Interviewer: The target is a bacterial protein of the metallopeptidase family. Its site combines strands and loops with part of a helix, and the binder is an antibody Fv.

Target: MTRLSFPAFRTLADRLADELPPDLTRNLNGGILAVPKRVKRGGYWILGEYVEDLMGRTVYLYHGSFRELFAGEPREVWEEEIRETLMHELTHHLEALAGVDDLGQAEEEEFGPL

Starting antibody: VH: QVQLQESGPGLVKPSETLSLTCTVSGFSVTDYPLHWVRQAPGKGLEWLGVIRGKASTLYNTPFTSRLTISVDTSKNQFSLKLSSVTAADTAVYYCARLKSKALDHWGQGTLVTVSS VL: EIVLTQSPDFQSVTPKEKVTITCRASQSIDYKLHWYQQKPDQSPKLLIKHADTLMSGIPSRFSGSGSGTDFTLTINSLEAEDAATYYCQQLNPSGLTFGQGTKLEIK

Modelled complex:
Amino acid sequence: MTRLSFPAFRTLADRLADELPPDLTRNLNGGILAVPKRVKRGGYWILGEYVEDLMGRTVYLYHGSFRELFAGEPREVWEEEIRETLMHELTHHLEALAGVDDLGQAEEEEFGPL
Amino acid sequence: QVQLQESGPGLVKPSETLSLTCTVSGFSVTDYPLHWVRQAPGKGLEWLGVIRGKASTLYNTPFTSRLTISVDTSKNQFSLKLSSVTAADTAVYYCARLKSKALDHWGQGTLVTVSS
Amino acid sequence: EIVLTQSPDFQSVTPKEKVTITCRASQSIDYKLHWYQQKPDQSPKLLIKHADTLMSGIPSRFSGSGSGTDFTLTINSLEAEDAATYYCQQLNPSGLTFGQGTKLEIK
Repeated sequence: MTRLSFPAFRTLADRLADELPPDLTRNLNGGILAVPKRVKRGGYWILGEYVEDLMGRTVYLYHGSFRELFAGEPREVWEEEIRETLMHELTHHLEALAGVDDLGQAEEEEFGPL
Repeated sequence: QVQLQESGPGLVKPSETLSLTCTVSGFSVTDYPLHWVRQAPGKGLEWLGVIRGKASTLYNTPFTSRLTISVDTSKNQFSLKLSSVTAADTAVYYCARLKSKALDHWGQGTLVTVSS
Repeated sequence: EIVLTQSPDFQSVTPKEKVTITCRASQSIDYKLHWYQQKPDQSPKLLIKHADTLMSGIPSRFSGSGSGTDFTLTINSLEAEDAATYYCQQLNPSGLTFGQGTKLEIK
């Protein structure tokens, strides 16, 4: 039974991000950033977020939110959930590049695996 | 290969407008947030502002009334204009690219002297 | 505005010694702290991003650590070419700030 520390989570997230097809991160100039905080919206823990602002297009992974949902789960569950969160947020990135915004409404209902 | 290079006059008279251009190669000026930073002689680094895309800007508070940053996509350049300059604006001016929240590539810098 | 305060402002050091430079943020910036080296008459060079990630081509004697408000740049076994001014930097939605700089000289 393992609870990933933030440094371990960050290392794992970096490795999993490196395994992604390069086209998924095209023009992701803010990168993929693990942060220690937890984020809650509408009663749900937010695992990750695609943010476009003046400082770039960034995917955030919220370690605190992962802890709230997956504390006590084996490392393999953490890996799968990080991978699925990355794919979900990168879908938002690709749709933002194409000028499509239909996932914005569905995002509030989909926490966890895509 | 990623390169940034500043160009412009090295001498500007007080009260006039300082105008610099950064020529970018290895990426499009619209692909990354692009920054201007300056350094007065013997002093530290001072952030001036950022542009992202064609016109989205944020300027450091002391410069909001005097600073304009703009992009020319056809020449792959972005520019700085600083109006009403004084001797306090004498500095080396750098352009730099933001990637993953850090300034990963910098121009070589250009000294601008404000003097009568 | 987030203020970054470096310590010391200046340090004269002997080659092969371990050097430690600190940067303190006025509020938590998580791991979002970056370090630059600027040698005389040169542009700044990014050494470390996100507190502890060493940039490609930077010697392994450089390392970074810290999170929240307190950050450290360490040079194990100082080399003569490490004589430079070192800056920390943070970025948030309201802007970018640098620390005031730490100048290292070789004895």

How should we read the comparisons?

Designer: Structures and changes in binding are all predicted, not measured. Each round is compared with the parent sequence, the best design so far. HC and LC mark the antibody's heavy and light chains, numbered sequentially rather than by an antibody scheme.

Interviewer: We begin with aspartate in place of LC His50. What happens?

Designer: The histidine rests against target Leu33, and its backbone hydrogen-bonds to target Arg10. The change is expected to hurt. The variant has no reliable pose, but a small, charged side chain may cover the leucine poorly.

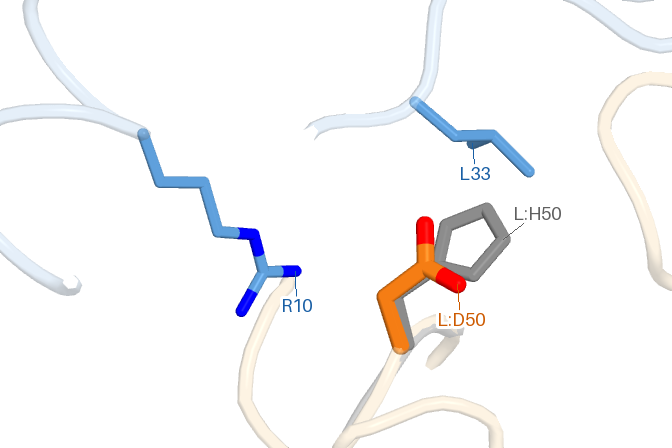
Aspartate (orange) in place of LC His50 (gray), overlaid on the parent pose, with target Arg10 and Leu33 in blue. Here and below, any dashes link polar atoms that lie close in one sampled model; the text follows the consensus of the predictions, so the two can differ.

Interviewer: What about tyrosine in place of HC Asp31, with glutamine in place of HC Lys99?

Designer: The aspartate's backbone hydrogen-bonds to target Asn29, which the lysine only grazes. The pair ranks worse. Its placement is uncertain, and neither change can be singled out.

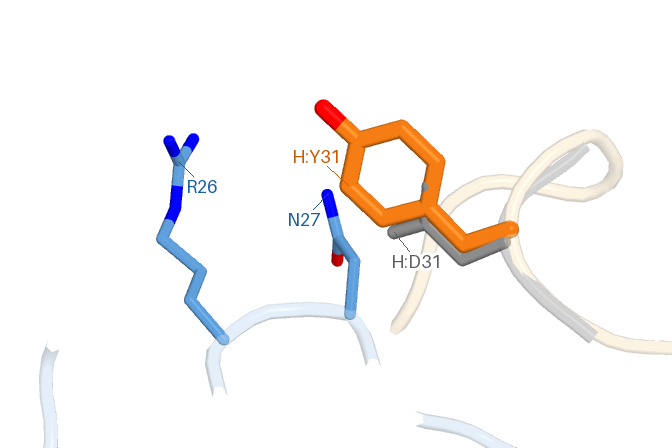
Tyrosine in place of HC Asp31, overlaid on the parent pose near target Arg26 and Asn27.

Interviewer: And tyrosine in place of HC Leu98, with asparagine in place of HC Ser100?

Designer: The leucine lies against target Met55, while the serine shares a backbone hydrogen bond with target Asn29. This variant ranks lower. Larger side chains might crowd the interface, though there is no dependable structure to show it.

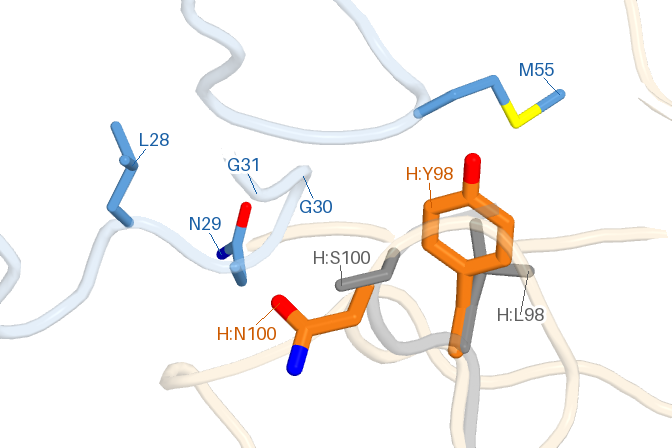
Tyrosine in place of HC Leu98 and asparagine in place of HC Ser100, overlaid on the parent pose near target Asn29 and Met55.

Interviewer: How does phenylalanine in place of LC Lys32 fare?

Designer: The lysine makes no lasting contact with the target. The variant is predicted to bind far more tightly and becomes the parent sequence. The ring settles against target Leu33 and Val35, probably burying a nonpolar strand surface that suits a charged lysine poorly.

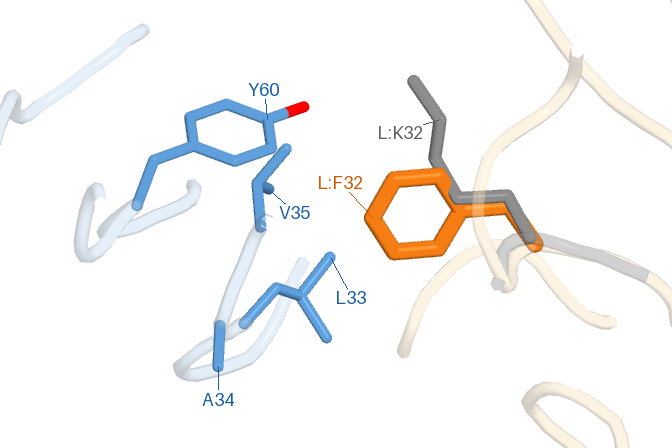
Phenylalanine in place of LC Lys32, with target Leu33, Ala34, Val35 and Tyr60.

Interviewer: What about asparagine in place of HC Arg52?

Designer: The arginine forms a salt bridge with target Glu52, hydrogen-bonds to the backbone of target Asp53 and touches target Leu54, but also sits near target Arg57. The change ranks better and is carried forward. Asparagine keeps the leucine contact, and HC Lys54 takes over the salt bridge. The likely benefit is less repulsion between positive charges while the glutamate still has a partner.

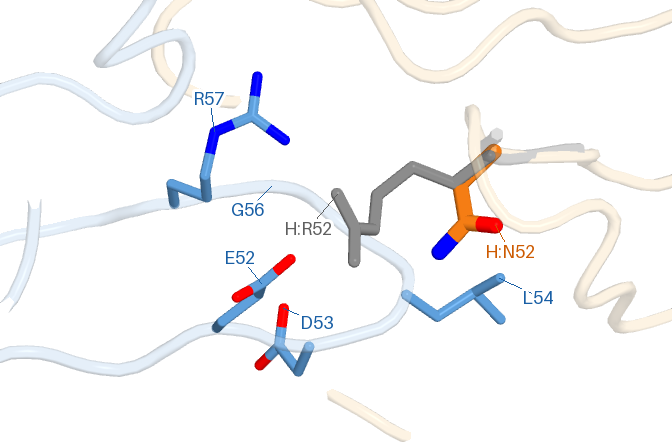
Asparagine in place of HC Arg52, with target Glu52, Asp53, Leu54 and Arg57.

Interviewer: And isoleucine in place of HC Thr57?

Designer: The threonine just brushes target Leu54. The ranking is about the same, so the parent sequence stays. Isoleucine is equally peripheral, and a new hydrogen bond from HC Asn52 to that leucine's backbone brings no evident gain.

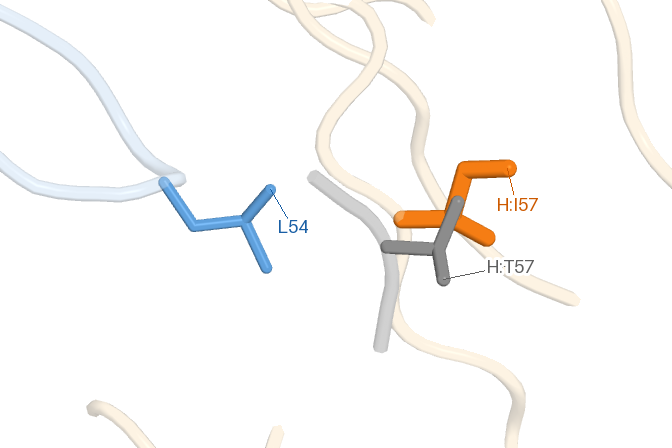
Isoleucine in place of HC Thr57, beside target Leu54.

Interviewer: This round has leucine in place of LC Asp30 and valine in place of LC Tyr31. What follows?

Designer: The aspartate touches target Pro36. The tyrosine leans on target Phe6 and Arg10 and hydrogen-bonds to the backbone of target Ala34. The pair ranks about level and is not kept. Both new residues touch target Pro36, and valine also meets target Phe6. Added nonpolar contact may offset the lost hydrogen bond.

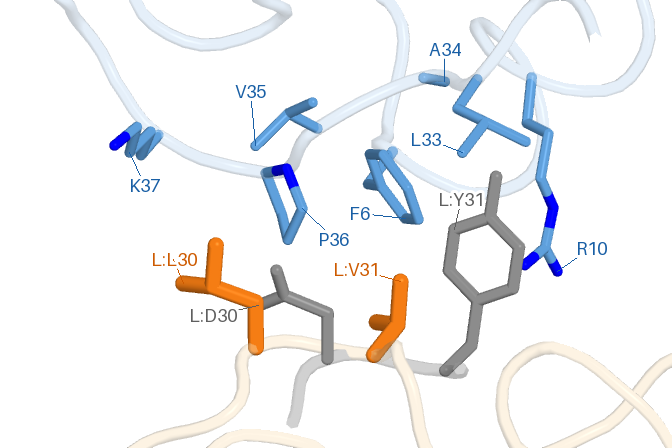
Leucine in place of LC Asp30 and valine in place of LC Tyr31, with target Phe6, Arg10, Ala34 and Pro36.

Interviewer: What does valine in place of HC Tyr32 do?

Designer: The tyrosine lies against target Asn29. The variant is predicted to bind more weakly. Valine still reaches that asparagine, but a short, branched side chain probably covers it less well than a broad ring.

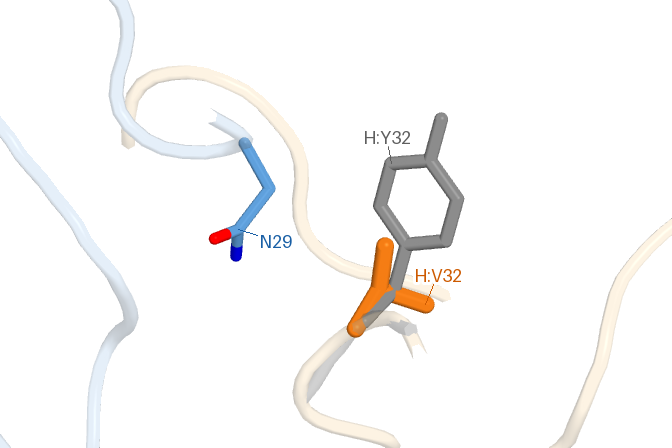
Valine in place of HC Tyr32, beside target Asn29.

Interviewer: And leucine in place of HC Pro33?

Designer: The proline sits against target Met55. This change ranks far worse. Leucine meets target Leu54 and Gly56 instead, and HC Val50 loses contact with target Leu54 and Met55. HC Lys101 and LC Pro93 now touch the methionine, and HC Asp31 hydrogen-bonds to target Asn27. These gains apparently cannot replace the fit that a compact, rigid proline allows.

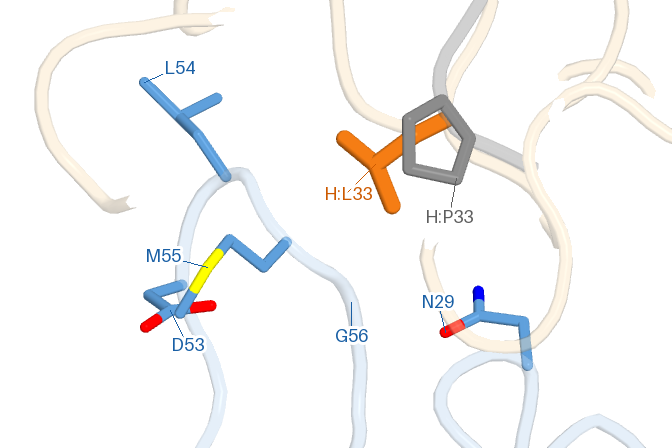
Leucine in place of HC Pro33, with target Leu54, Met55 and Gly56.

Interviewer: What about threonine in place of HC Asp31, with arginine in place of HC Ser100?

Designer: Both original residues hydrogen-bond to target Asn29 through their backbones. The pair is expected to hurt greatly. Yet both bonds persist, and arginine adds contact with target Gly31, so the contacts do not explain the result.

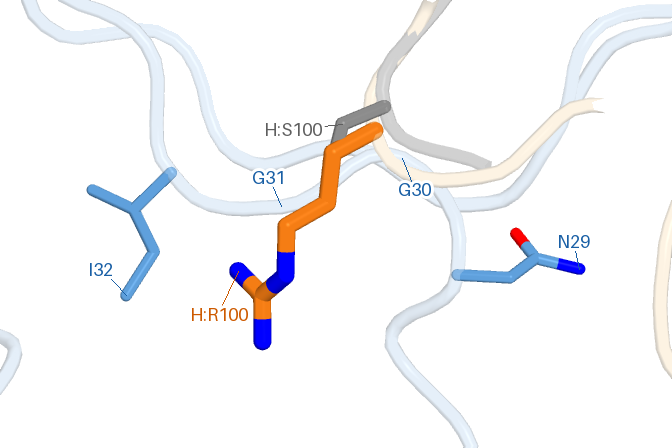
Arginine in place of HC Ser100, with target Asn29, Gly30, Gly31 and Ile32.

Interviewer: How does aspartate in place of HC Lys54 compare?

Designer: The lysine supplies the salt bridge to target Glu52. The variant ranks lower. Aspartate finds no stable partner, and HC Val50 and HC Leu58 lose contact with target Leu54, although HC Asn52 gains a hydrogen bond to the backbone of target Asp53. Reversing the charge probably loosens the hold on this loop.

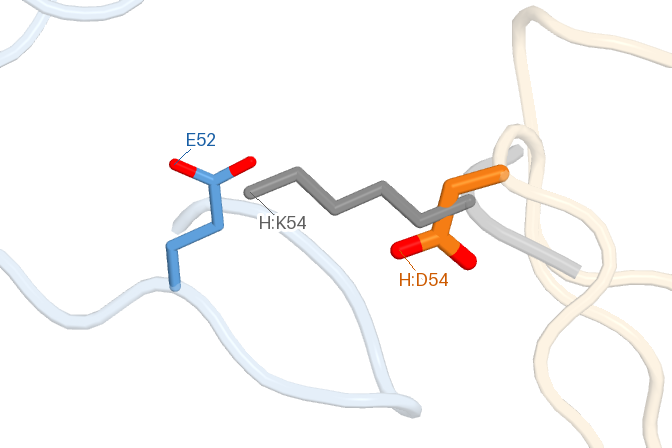
Aspartate in place of HC Lys54, with target Glu52.

Interviewer: And arginine in place of HC Tyr32?

Designer: This again replaces the ring lying on target Asn29. The variant is predicted to bind far more weakly, and its pose is unresolved. Taken with the valine result, that suggests the position prefers an aromatic face to either a short or a long, charged side chain.

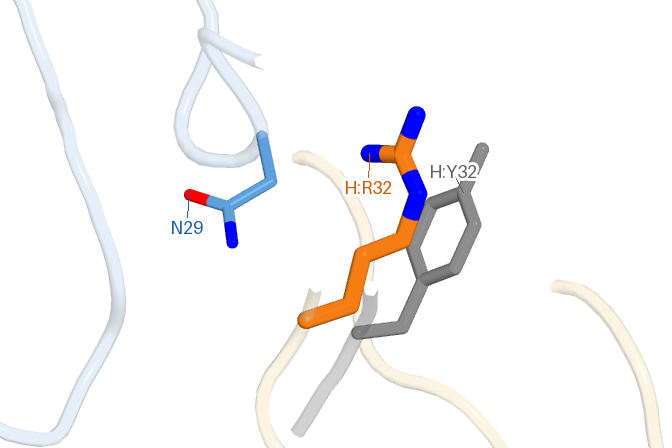
Arginine in place of HC Tyr32, overlaid on the parent pose beside target Asn29.

Interviewer: What happens with glutamate in place of LC Tyr31?

Designer: That tyrosine spans target Phe6, Arg10 and the Ala34 backbone. The change ranks worse. Glutamate retains only the phenylalanine contact, and LC His50 loses its backbone hydrogen bond to target Arg10. Since valine is tolerated here in a paired change, the trouble may be placing a charge against a nonpolar surface.

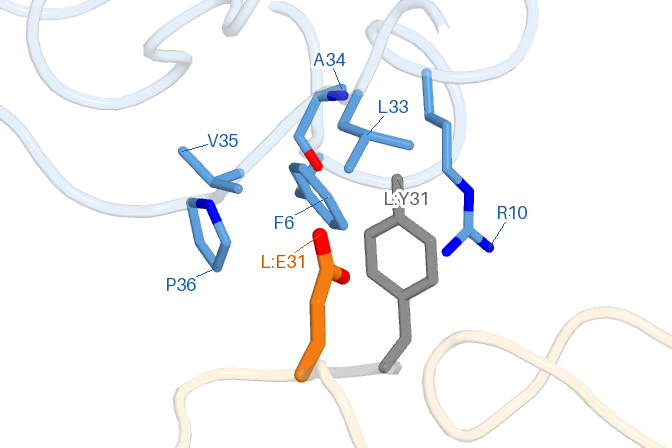
Glutamate in place of LC Tyr31, with target Phe6, Arg10 and Ala34.

Interviewer: What about tyrosine in place of LC Asp30, with valine in place of LC Leu91?

Designer: The aspartate meets target Pro36, and the leucine meets target Met55. The pair ranks higher, and both changes enter the parent sequence. Tyrosine stretches across target Val35, Pro36 and Lys37. Valine stays against the methionine, which HC His35 now touches too. Broader coverage by the ring, a better fit around the methionine, or both could be responsible.

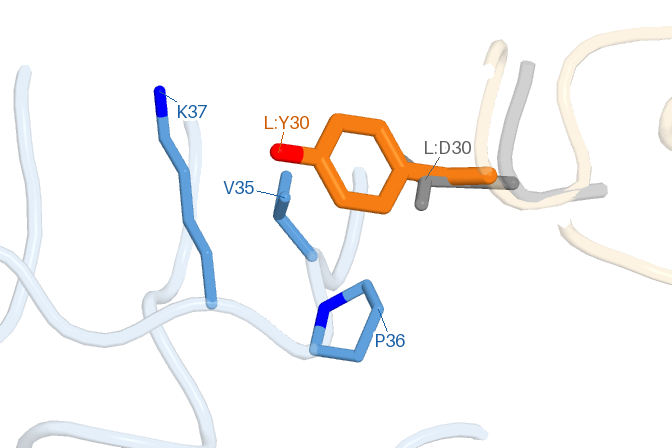
Tyrosine in place of LC Asp30, with target Val35, Pro36 and Lys37.

Interviewer: And glycine in place of HC Ala55?

Designer: The alanine has no persistent target contact. The ranking is essentially unchanged, so alanine stays. Glycine does not engage the target either, which probably explains why removing a methyl group matters little.

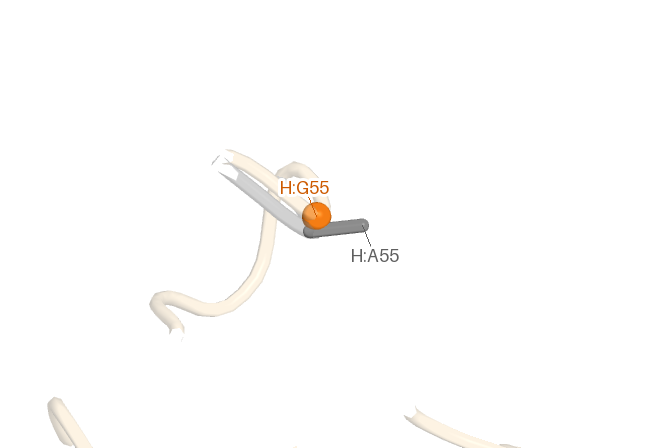
Glycine in place of HC Ala55, with no target residue close enough to show.

Interviewer: Which design comes out best overall?

Designer: It carries asparagine in place of HC Arg52, tyrosine in place of LC Asp30, phenylalanine in place of LC Lys32 and valine in place of LC Leu91. It ranks far better than the start, and its interface is predicted with confidence.

Final antibody: VH: QVQLQESGPGLVKPSETLSLTCTVSGFSVTDYPLHWVRQAPGKGLEWLGVINGKASTLYNTPFTSRLTISVDTSKNQFSLKLSSVTAADTAVYYCARLKSKALDHWGQGTLVTVSS VL: EIVLTQSPDFQSVTPKEKVTITCRASQSIYYFLHWYQQKPDQSPKLLIKHADTLMSGIPSRFSGSGSGTDFTLTINSLEAEDAATYYCQQVNPSGLTFGQGTKLEIK

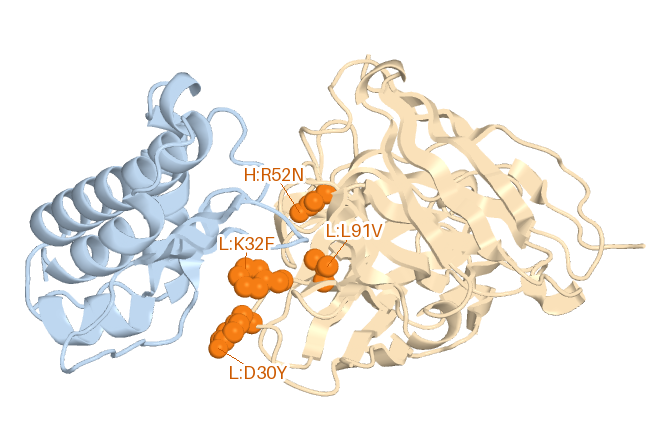
The final complex, with the target pale blue, the antibody pale orange and side chains that differ from the start as orange spheres.

Interviewer: So what does this target want from a binder?

Designer: The predictions favor nonpolar cover along the target's Leu33 to Pro36 stretch. LC Phe32 has the clearest support, while LC Tyr30 is supported only together with LC Val91. LC Tyr31 extends the cover to target Phe6 and Arg10, with LC His50 and LC Asp52 also engaging that arginine.

Around target Leu54 and Met55, they favor a close, largely nonpolar fit that includes HC Pro33. Nearby, they prefer neutral HC Asn52, with positive HC Lys54 pairing with target Glu52. At target Asn29, they favor the ring of HC Tyr32, alongside backbone hydrogen bonds from HC Asp31 and HC Ser100.

They argue against acidic residues at LC positions 31 and 50 or HC position 54, arginine close to target Arg57, and replacing HC Tyr32 or HC Pro33. Keeping HC Asp31, Leu98, Lys99 and Ser100 also looks prudent, though that evidence comes only from paired changes.